Single-residue edits to a minibinder against a Jiangella SinR family protein

The target was a SinR family protein from Jiangella, and the site was a largely helical patch of its surface, bordered by loops.

Target sequence: MAMMLVSYDAHTPGHSYDHLLDALEGFGAYWHCLDSTWLVETRMSITQVRDSLWLHMHPDDELLVVDVTGAPASWVGFTRECGDWLRDNLDRPGQT

Starting minibinder, 69 residues: PTPEERREIEEYAQRVADEFREAGLGEEAIEMIATAIISKMNRMTPEQREAFKVRVDAMVERYRREAQQ

Predicted structure:
């Protein structure tokens, strides 16, 4: 299992992104407490994550995927539920 | 799309899924890619579908080539 940080600019006027959001929610565990940044847990390779998500997107959009498995993390300003997920699901959580 | 077009789209998606399975992709990746193909192609014109299939076929070939190395 790897933890992937997924961030995008998906803002092409007239394009529907509902299916991109459905795909991101289809991962086993996911976190979406920022507007356009998710954490998803998966056994897929980073290239497979990128390619599967990009199929839902427009050529003018931007997509970044980073494998953050085992990386230290720190956060501030989230709700309790959002912060609790990070503490419980990341390998090296910072301050809570 | 017509019922026949939807069936053809789903058949294409299944063929692509089989290609990825032969290339060694896991079922999670295959399911996500096939779902994306069906979703996208159902919202396209016939001309857009043909261009999209060229891109999907190129992606399949990239994964097949990687699997042979």
């Amino acid at each position: 299992m790897a933890m992937m940080l997924v961030s995008y600019d998906a803002h092409t006027p007239g394009h529907s992104y509902d299916h991109l959001l459905d795909a991101l929610e289809g991962f086993g565990a996911y976190w979406h407490c920022l507007d356009s940044t998710w954490l998803v847990e998966t056994r897929m390779s980073i290239t497979q994550v990128r390619d599967s998500l990009w199929l839902h997107m427009h050529p003018d959009d931007e997509l970044l995927v980073v494998d953050v498995t085992g990386a230290p993390a720190s956060w501030v300003g989230f709700t309790r539920e959002c912060g609790d997920w990070l503490r419980d699901n990341l390998d090296r959580p910072g301050q809570t | 799309p017509t019922p026949e077009e939807r069936r053809e789209i789903e058949e294409y998606a299944q063929r692509v899924a089989d290609e990825f399975r032969e290339a060694g992709l896991g079922e999670e990746a295959i399911e996500m890619i096939a779902t994306a193909i069906i979703s996208k192609m159902n919202r396209m014109t016939p001309e857009q579908r043909e261009a999209f299939k060229v891109r999907v076929d190129a992606m399949v070939e990239r994964y097949r080539r990687e699997a042979q190395q």

The binder met this site mainly through its second and third helices. Helix 2 ran past target Met44, Ser52, Leu55, His56 and His19, while helix 3 lay against target Gln48, Asp51 and Leu55. All structures and binding effects described here were computed, and none was measured. Each round made one edit to the parent, meaning the best design up to that point.

Round 1. Phe52Tyr added a hydroxyl to a ring in binder helix 3 that rested against target Leu55. Computed binding went up, and the variant became the parent. Tyr52 kept the packing and formed a hydrogen bond to the Leu55 backbone. Elsewhere, binder Arg43 gained a hydrogen bond to target Ser16 and binder Arg55 met target Pro59, while binder Glu28 lost its hydrogen bonds to target Thr42 and Arg43, and binder Met32 left target Ala23. The gain probably came from adding a polar anchor without giving up the fit of the ring.

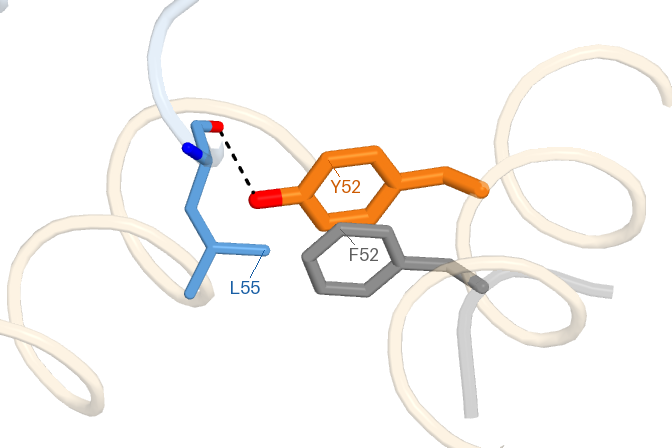
Phe52Tyr beside target Leu55, with the old side chain in gray, the new one in orange and the target in blue. Dashes in these pictures mark polar contacts in a single prediction; the text counts only contacts that most of the models share.

Round 2. Tyr52Trp put a double ring in place of the tyrosine that touched target Leu55 and bonded to its backbone. The result was a large predicted loss, and Tyr52 stayed. Tryptophan still lay against Leu55 but made no backbone hydrogen bond, and the return of the bond between binder Glu28 and target Thr42 did not compensate. The indole was probably too bulky here, with its polar group poorly placed to stand in for the hydroxyl.

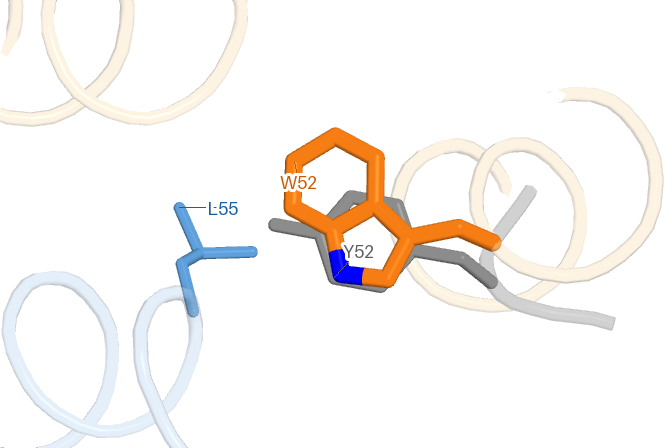
Tyr52Trp shown with target Leu55.

Round 3. Tyr63Asn changed a helix 3 residue that lay across target Gln48 and Asp51 and hydrogen-bonded to the latter. Computed binding fell sharply, so the parent was kept. The variant could not be placed reliably on the target, leaving its contacts unknown. Asparagine can form hydrogen bonds, but it presumably lacked the reach and broad surface of tyrosine.

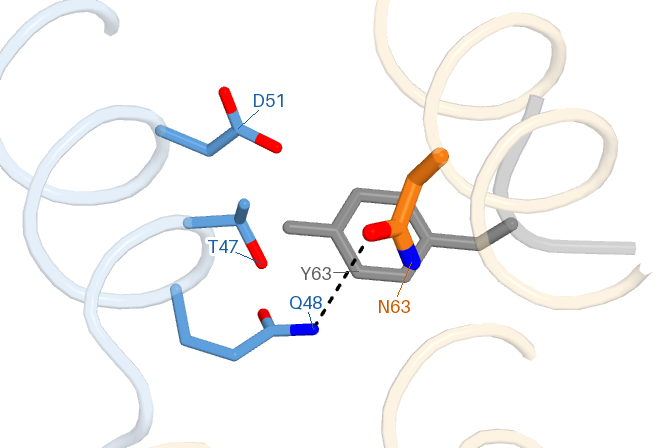
Tyr63Asn shown with target Thr47, Gln48 and Asp51.

Round 4. Tyr63Lys exchanged the same ring, with its contacts to target Gln48 and Asp51, for a long, positively charged chain. This was computed to be strongly unfavorable and was not carried forward. No dependable bound arrangement emerged. Lysine could in principle pair with Asp51, but a flexible chain with a complementary charge was apparently no substitute for the ring and its hydroxyl.

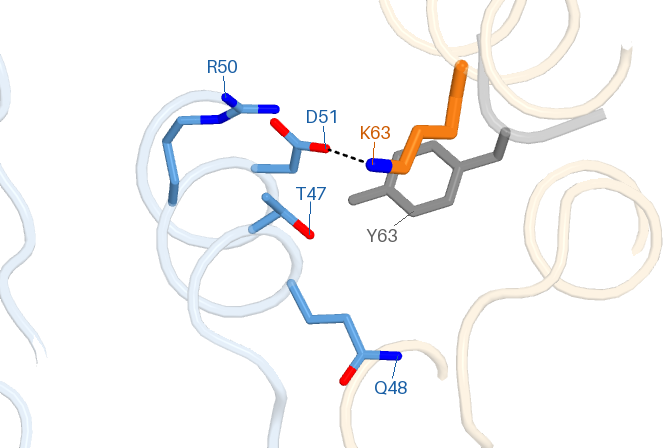
Tyr63Lys near target Thr47, Gln48, Arg50 and Asp51.

Round 5. Ser39Glu placed a longer, acidic side chain in helix 2, where serine touched target His19 and hydrogen-bonded to it. Computed binding was essentially unchanged, and the parent kept Ser39. Glutamate made the same kinds of contact with His19, which suggested that its extra length and charge added little.

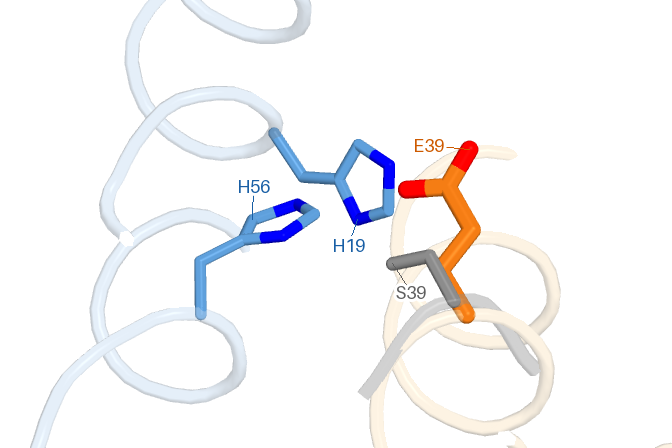
Ser39Glu beside target His19 and His56.

Round 6. Ser39Tyr replaced that serine, the hydrogen-bonding partner of target His19, with a large aromatic residue. Predicted binding stayed about level, so the parent remained. Tyrosine leaned on His19 without bonding to it. The backbone of binder Met32 gained a hydrogen bond to target His56 and binder Val56 reached target Leu55, while binder Arg43 lost its bond to target Ser16. These changes may have offset one another, and the position appeared to have room for very different side chains.

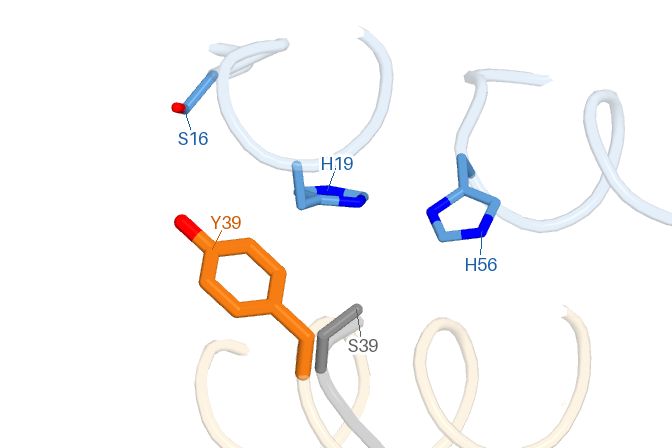
Ser39Tyr shown with target Ser16, His19 and His56.

Round 7. Arg62Glu reversed the charge of a helix 3 residue that formed a salt bridge with target Asp51 but also sat near the positive charge of target Arg50. The edit was computed to be roughly neutral and was not adopted. Glu62 made no persistent contact with the target. An attraction and a repulsion had been removed together, and their effects plausibly cancelled.

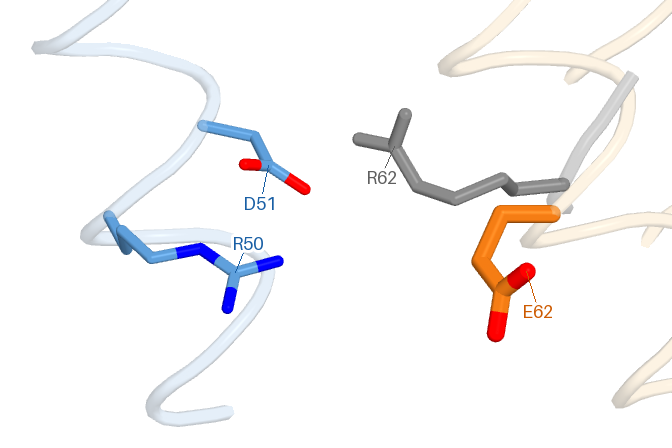
Arg62Glu near target Arg50 and Asp51.

Round 8. Met32Tyr altered a helix 2 residue that nestled among target Phe27, Met44 and Ser52. Computed binding went down by a wide margin, and Met32 was retained. Tyrosine still touched Phe27 and formed hydrogen bonds to the backbone of target Gly26 and Phe27, but it lost Met44 and Ser52. Flexible methionine probably followed the contours of this mostly nonpolar patch as a rigid ring could not, and the new hydrogen bonds did not appear to repay the lost packing.

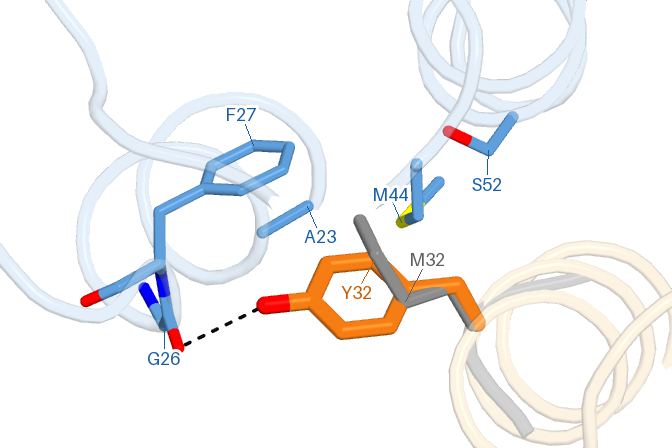
Met32Tyr among target Ala23, Gly26, Phe27, Met44 and Ser52.

Round 9. Ala36Ile enlarged a helix 2 side chain whose methyl group sat against target Leu55 and His56. A large predicted loss followed, and the parent kept alanine. The modelled complex was too uncertain for its contacts to be read. A likely explanation was that the helix passed too close to the target here to accommodate a larger, branched residue.

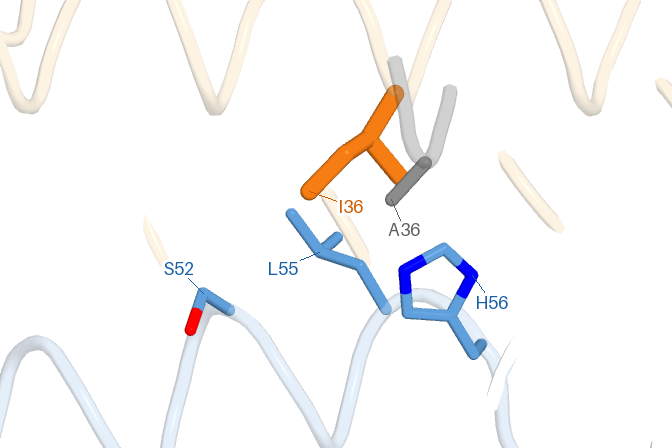
Ala36Ile shown with target Ser52, Leu55 and His56.

Round 10. Arg55Lys swapped one positive residue for another in helix 3, where arginine hydrogen-bonded to the backbone of target Met57 and rested on target Pro59. Computed binding hardly moved, and Arg55 stayed. Lysine only grazed Pro59 and lacked the backbone bond, and binder Arg43 lost its bond to target Ser16. These loop contacts at the edge of the site therefore seemed to contribute little.

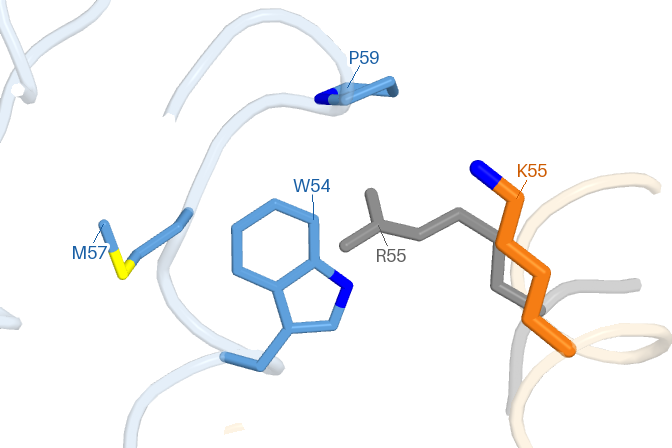
Arg55Lys beside target Trp54, Met57 and Pro59.

Round 11. Ala36Leu replaced the alanine facing target Leu55 and His56 with a side chain that branches farther from the backbone than isoleucine does. It was computed to be highly unfavorable, leaving the parent in place. No trustworthy placement on the target was obtained. Because leucine is well suited to helices, the shared result with isoleucine pointed to size as the probable obstacle.

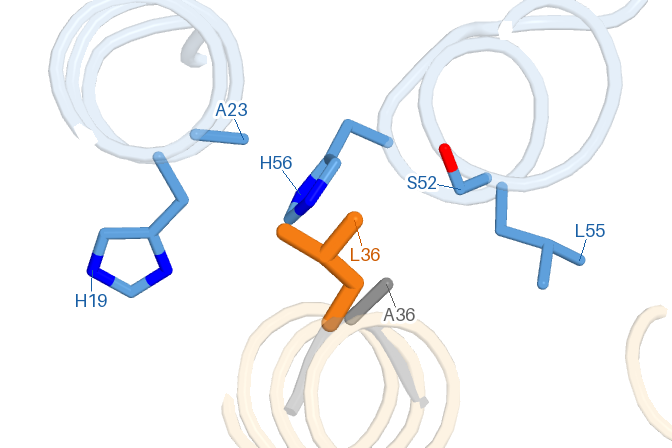
Ala36Leu, laid onto the parent's pose, with target His19, Ala23, Ser52, Leu55 and His56.

Round 12. Tyr63Ile put a purely nonpolar side chain where tyrosine covered target Gln48 and bonded to target Asp51. Predicted binding dropped steeply, and the edit was discarded. The position of this variant on the target was also unresolved. Together with the asparagine and lysine results, this suggested that polarity, length or hydrophobicity alone was insufficient, and that the site favored a flat ring tipped with a hydrogen-bonding group.

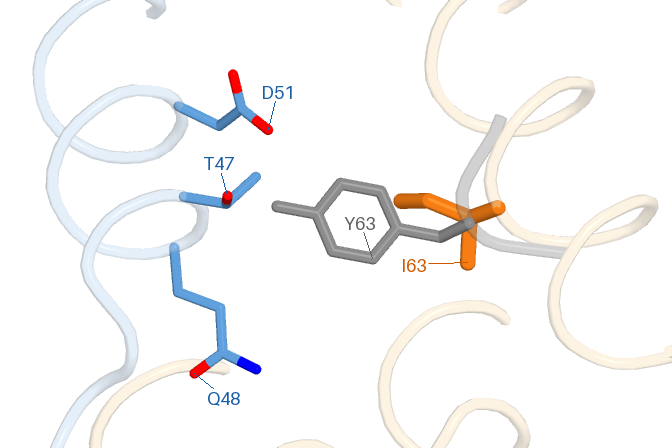
Tyr63Ile, superimposed on the parent's pose, with target Thr47, Gln48 and Asp51.

Round 13. Ala29Gly removed a helix 2 methyl group that fitted against target Met44 and Gln48. The predicted loss was large, and Ala29 was kept. Glycine made only faint contact with those two residues, and the bond from binder Arg43 to target Ser16 disappeared. The edit probably left a gap in the interface, and the flexibility of glycine may also have loosened the helix at a point of contact.

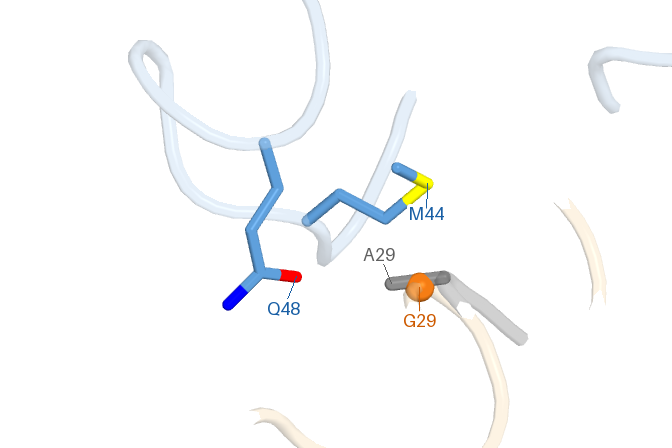
Ala29Gly beside target Met44 and Gln48.

Round 14. Glu31Gly removed an acidic helix 2 side chain that had no lasting contact with the target. Computed binding rose, and this variant, carrying Tyr52 and Gly31, became the parent. Glycine made no lasting contact either, so the contacts did not explain the gain. Reduced negative charge or a small adjustment of the helix could have contributed, but both remained conjecture.

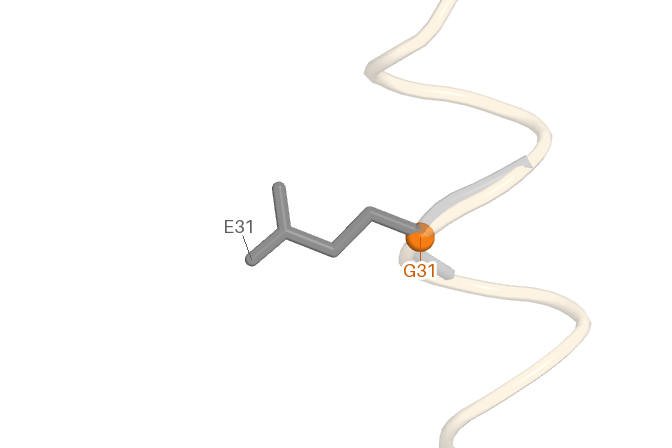
Glu31Gly, with no target residue close enough to be drawn.

Round 15. Glu28Asp shortened an acidic helix 2 side chain that lay along target Met44. Computed binding went down, and the parent kept glutamate. Aspartate only brushed Met44. Since the charge was the same, the extra methylene of glutamate probably mattered for reaching the target, although the weaker helix preference of aspartate may also have played a part.

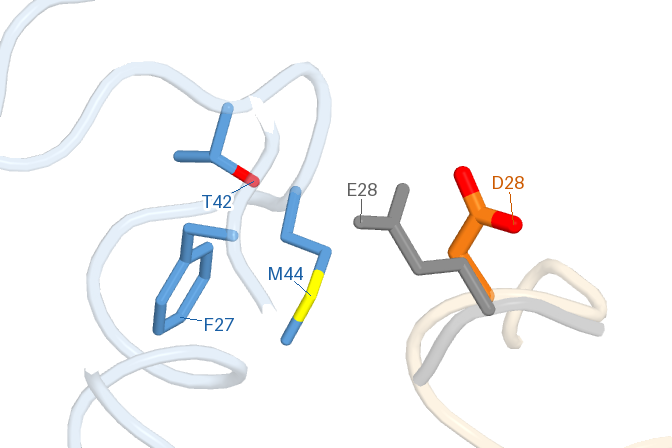
Glu28Asp shown with target Phe27, Thr42 and Met44.

Round 16. Lys40Ser put a small polar residue in helix 2, where lysine touched target His15 and His56 and hydrogen-bonded to His15. The edit gave a predicted gain and joined Tyr52 and Gly31 in a new parent. Serine gave up the histidine contacts and hydrogen-bonded to the backbone of target Leu55. Binder Arg43 also gained a salt bridge with target Asp18, while binder Arg62 lost its bridge with target Asp51. A short side chain sacrifices less freedom of motion on binding than lysine does, which may have favored the backbone bond, though the rearranged salt bridges could also have contributed.

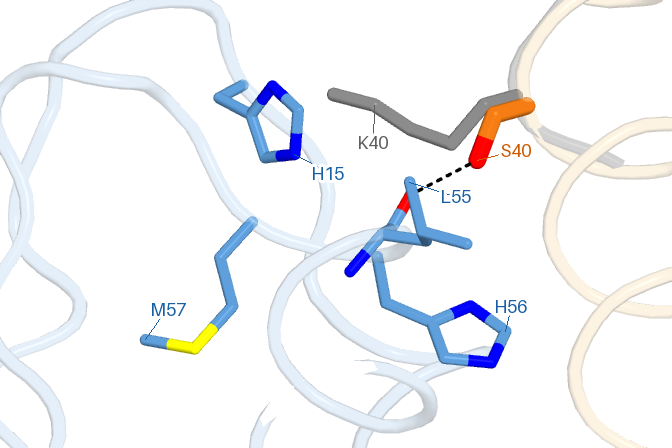
Lys40Ser near target His15, Leu55, His56 and Met57.

Round 17. Ile33Leu moved the branch point of a nonpolar helix 2 residue in contact with target Ser52 and Leu55. There was no appreciable change in computed binding, and Ile33 stayed. Leucine touched target Asp51 and Ser52, while binder Ile37 took up contact with Leu55 and binder Tyr63 settled against target Thr47. The packing seemed to have been redistributed without net benefit.

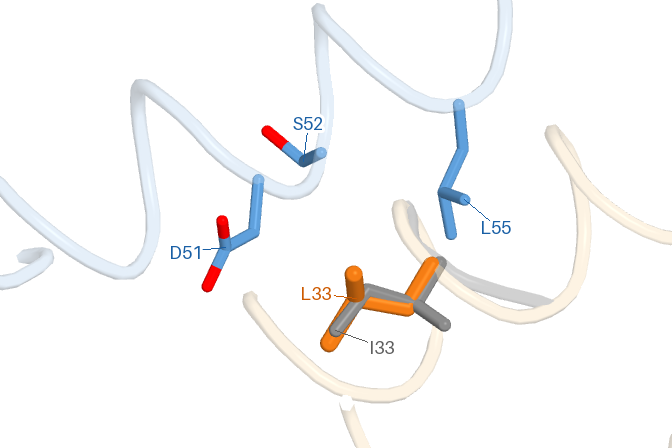
Ile33Leu beside target Asp51, Ser52 and Leu55.

The best design overall was the parent produced in round 16, which combined Phe52Tyr, Glu31Gly and Lys40Ser. Its computed binding was far better than that of the starting design, and its interface was predicted with confidence.

Final sequence: PTPEERREIEEYAQRVADEFREAGLGEEAIGMIATAIISSMNRMTPEQREAYKVRVDAMVERYRREAQQ

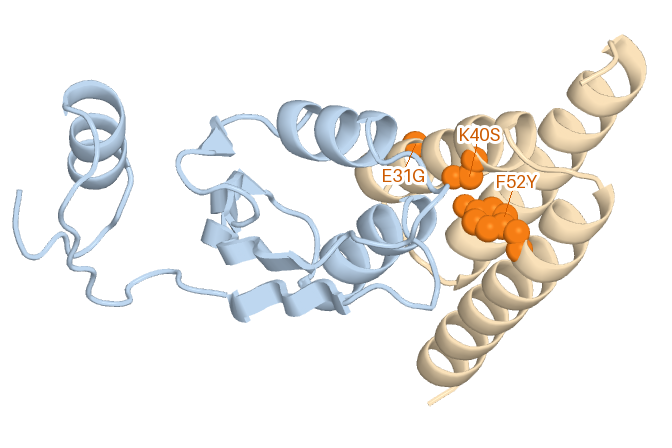
The whole final complex, with the target in pale blue, the binder in pale orange and the side chains that differ from the start as orange spheres.

Taken together, the predictions favored a binder that surrounded target Leu55, covering it with binder Ile33, Ala36, Tyr52 and Met59 and hydrogen-bonding to its backbone through Tyr52 and Ser40. They also favored tyrosine at binder position 63, spanning target Gln48 and Asp51, where every replacement tried brought a large predicted loss. Around target Met44, the preferred binder residues were a flexible methionine at 32, alanine at 29 and the longer acid, glutamate, at 28. Glycine was preferred to glutamate at binder position 31 for reasons that remained unclear, while positions 33, 39, 55 and 62 tolerated the edits tried without a predicted gain.

The changes to avoid in the binder, according to the predictions, were added bulk at 36, tryptophan at 52, a rigid ring at 32, loss of the tyrosine at 63, and shorter side chains at 28 or 29. Across the site, new hydrogen bonds appeared to help computed binding only when the close fit around target Leu55 and Met44 was preserved.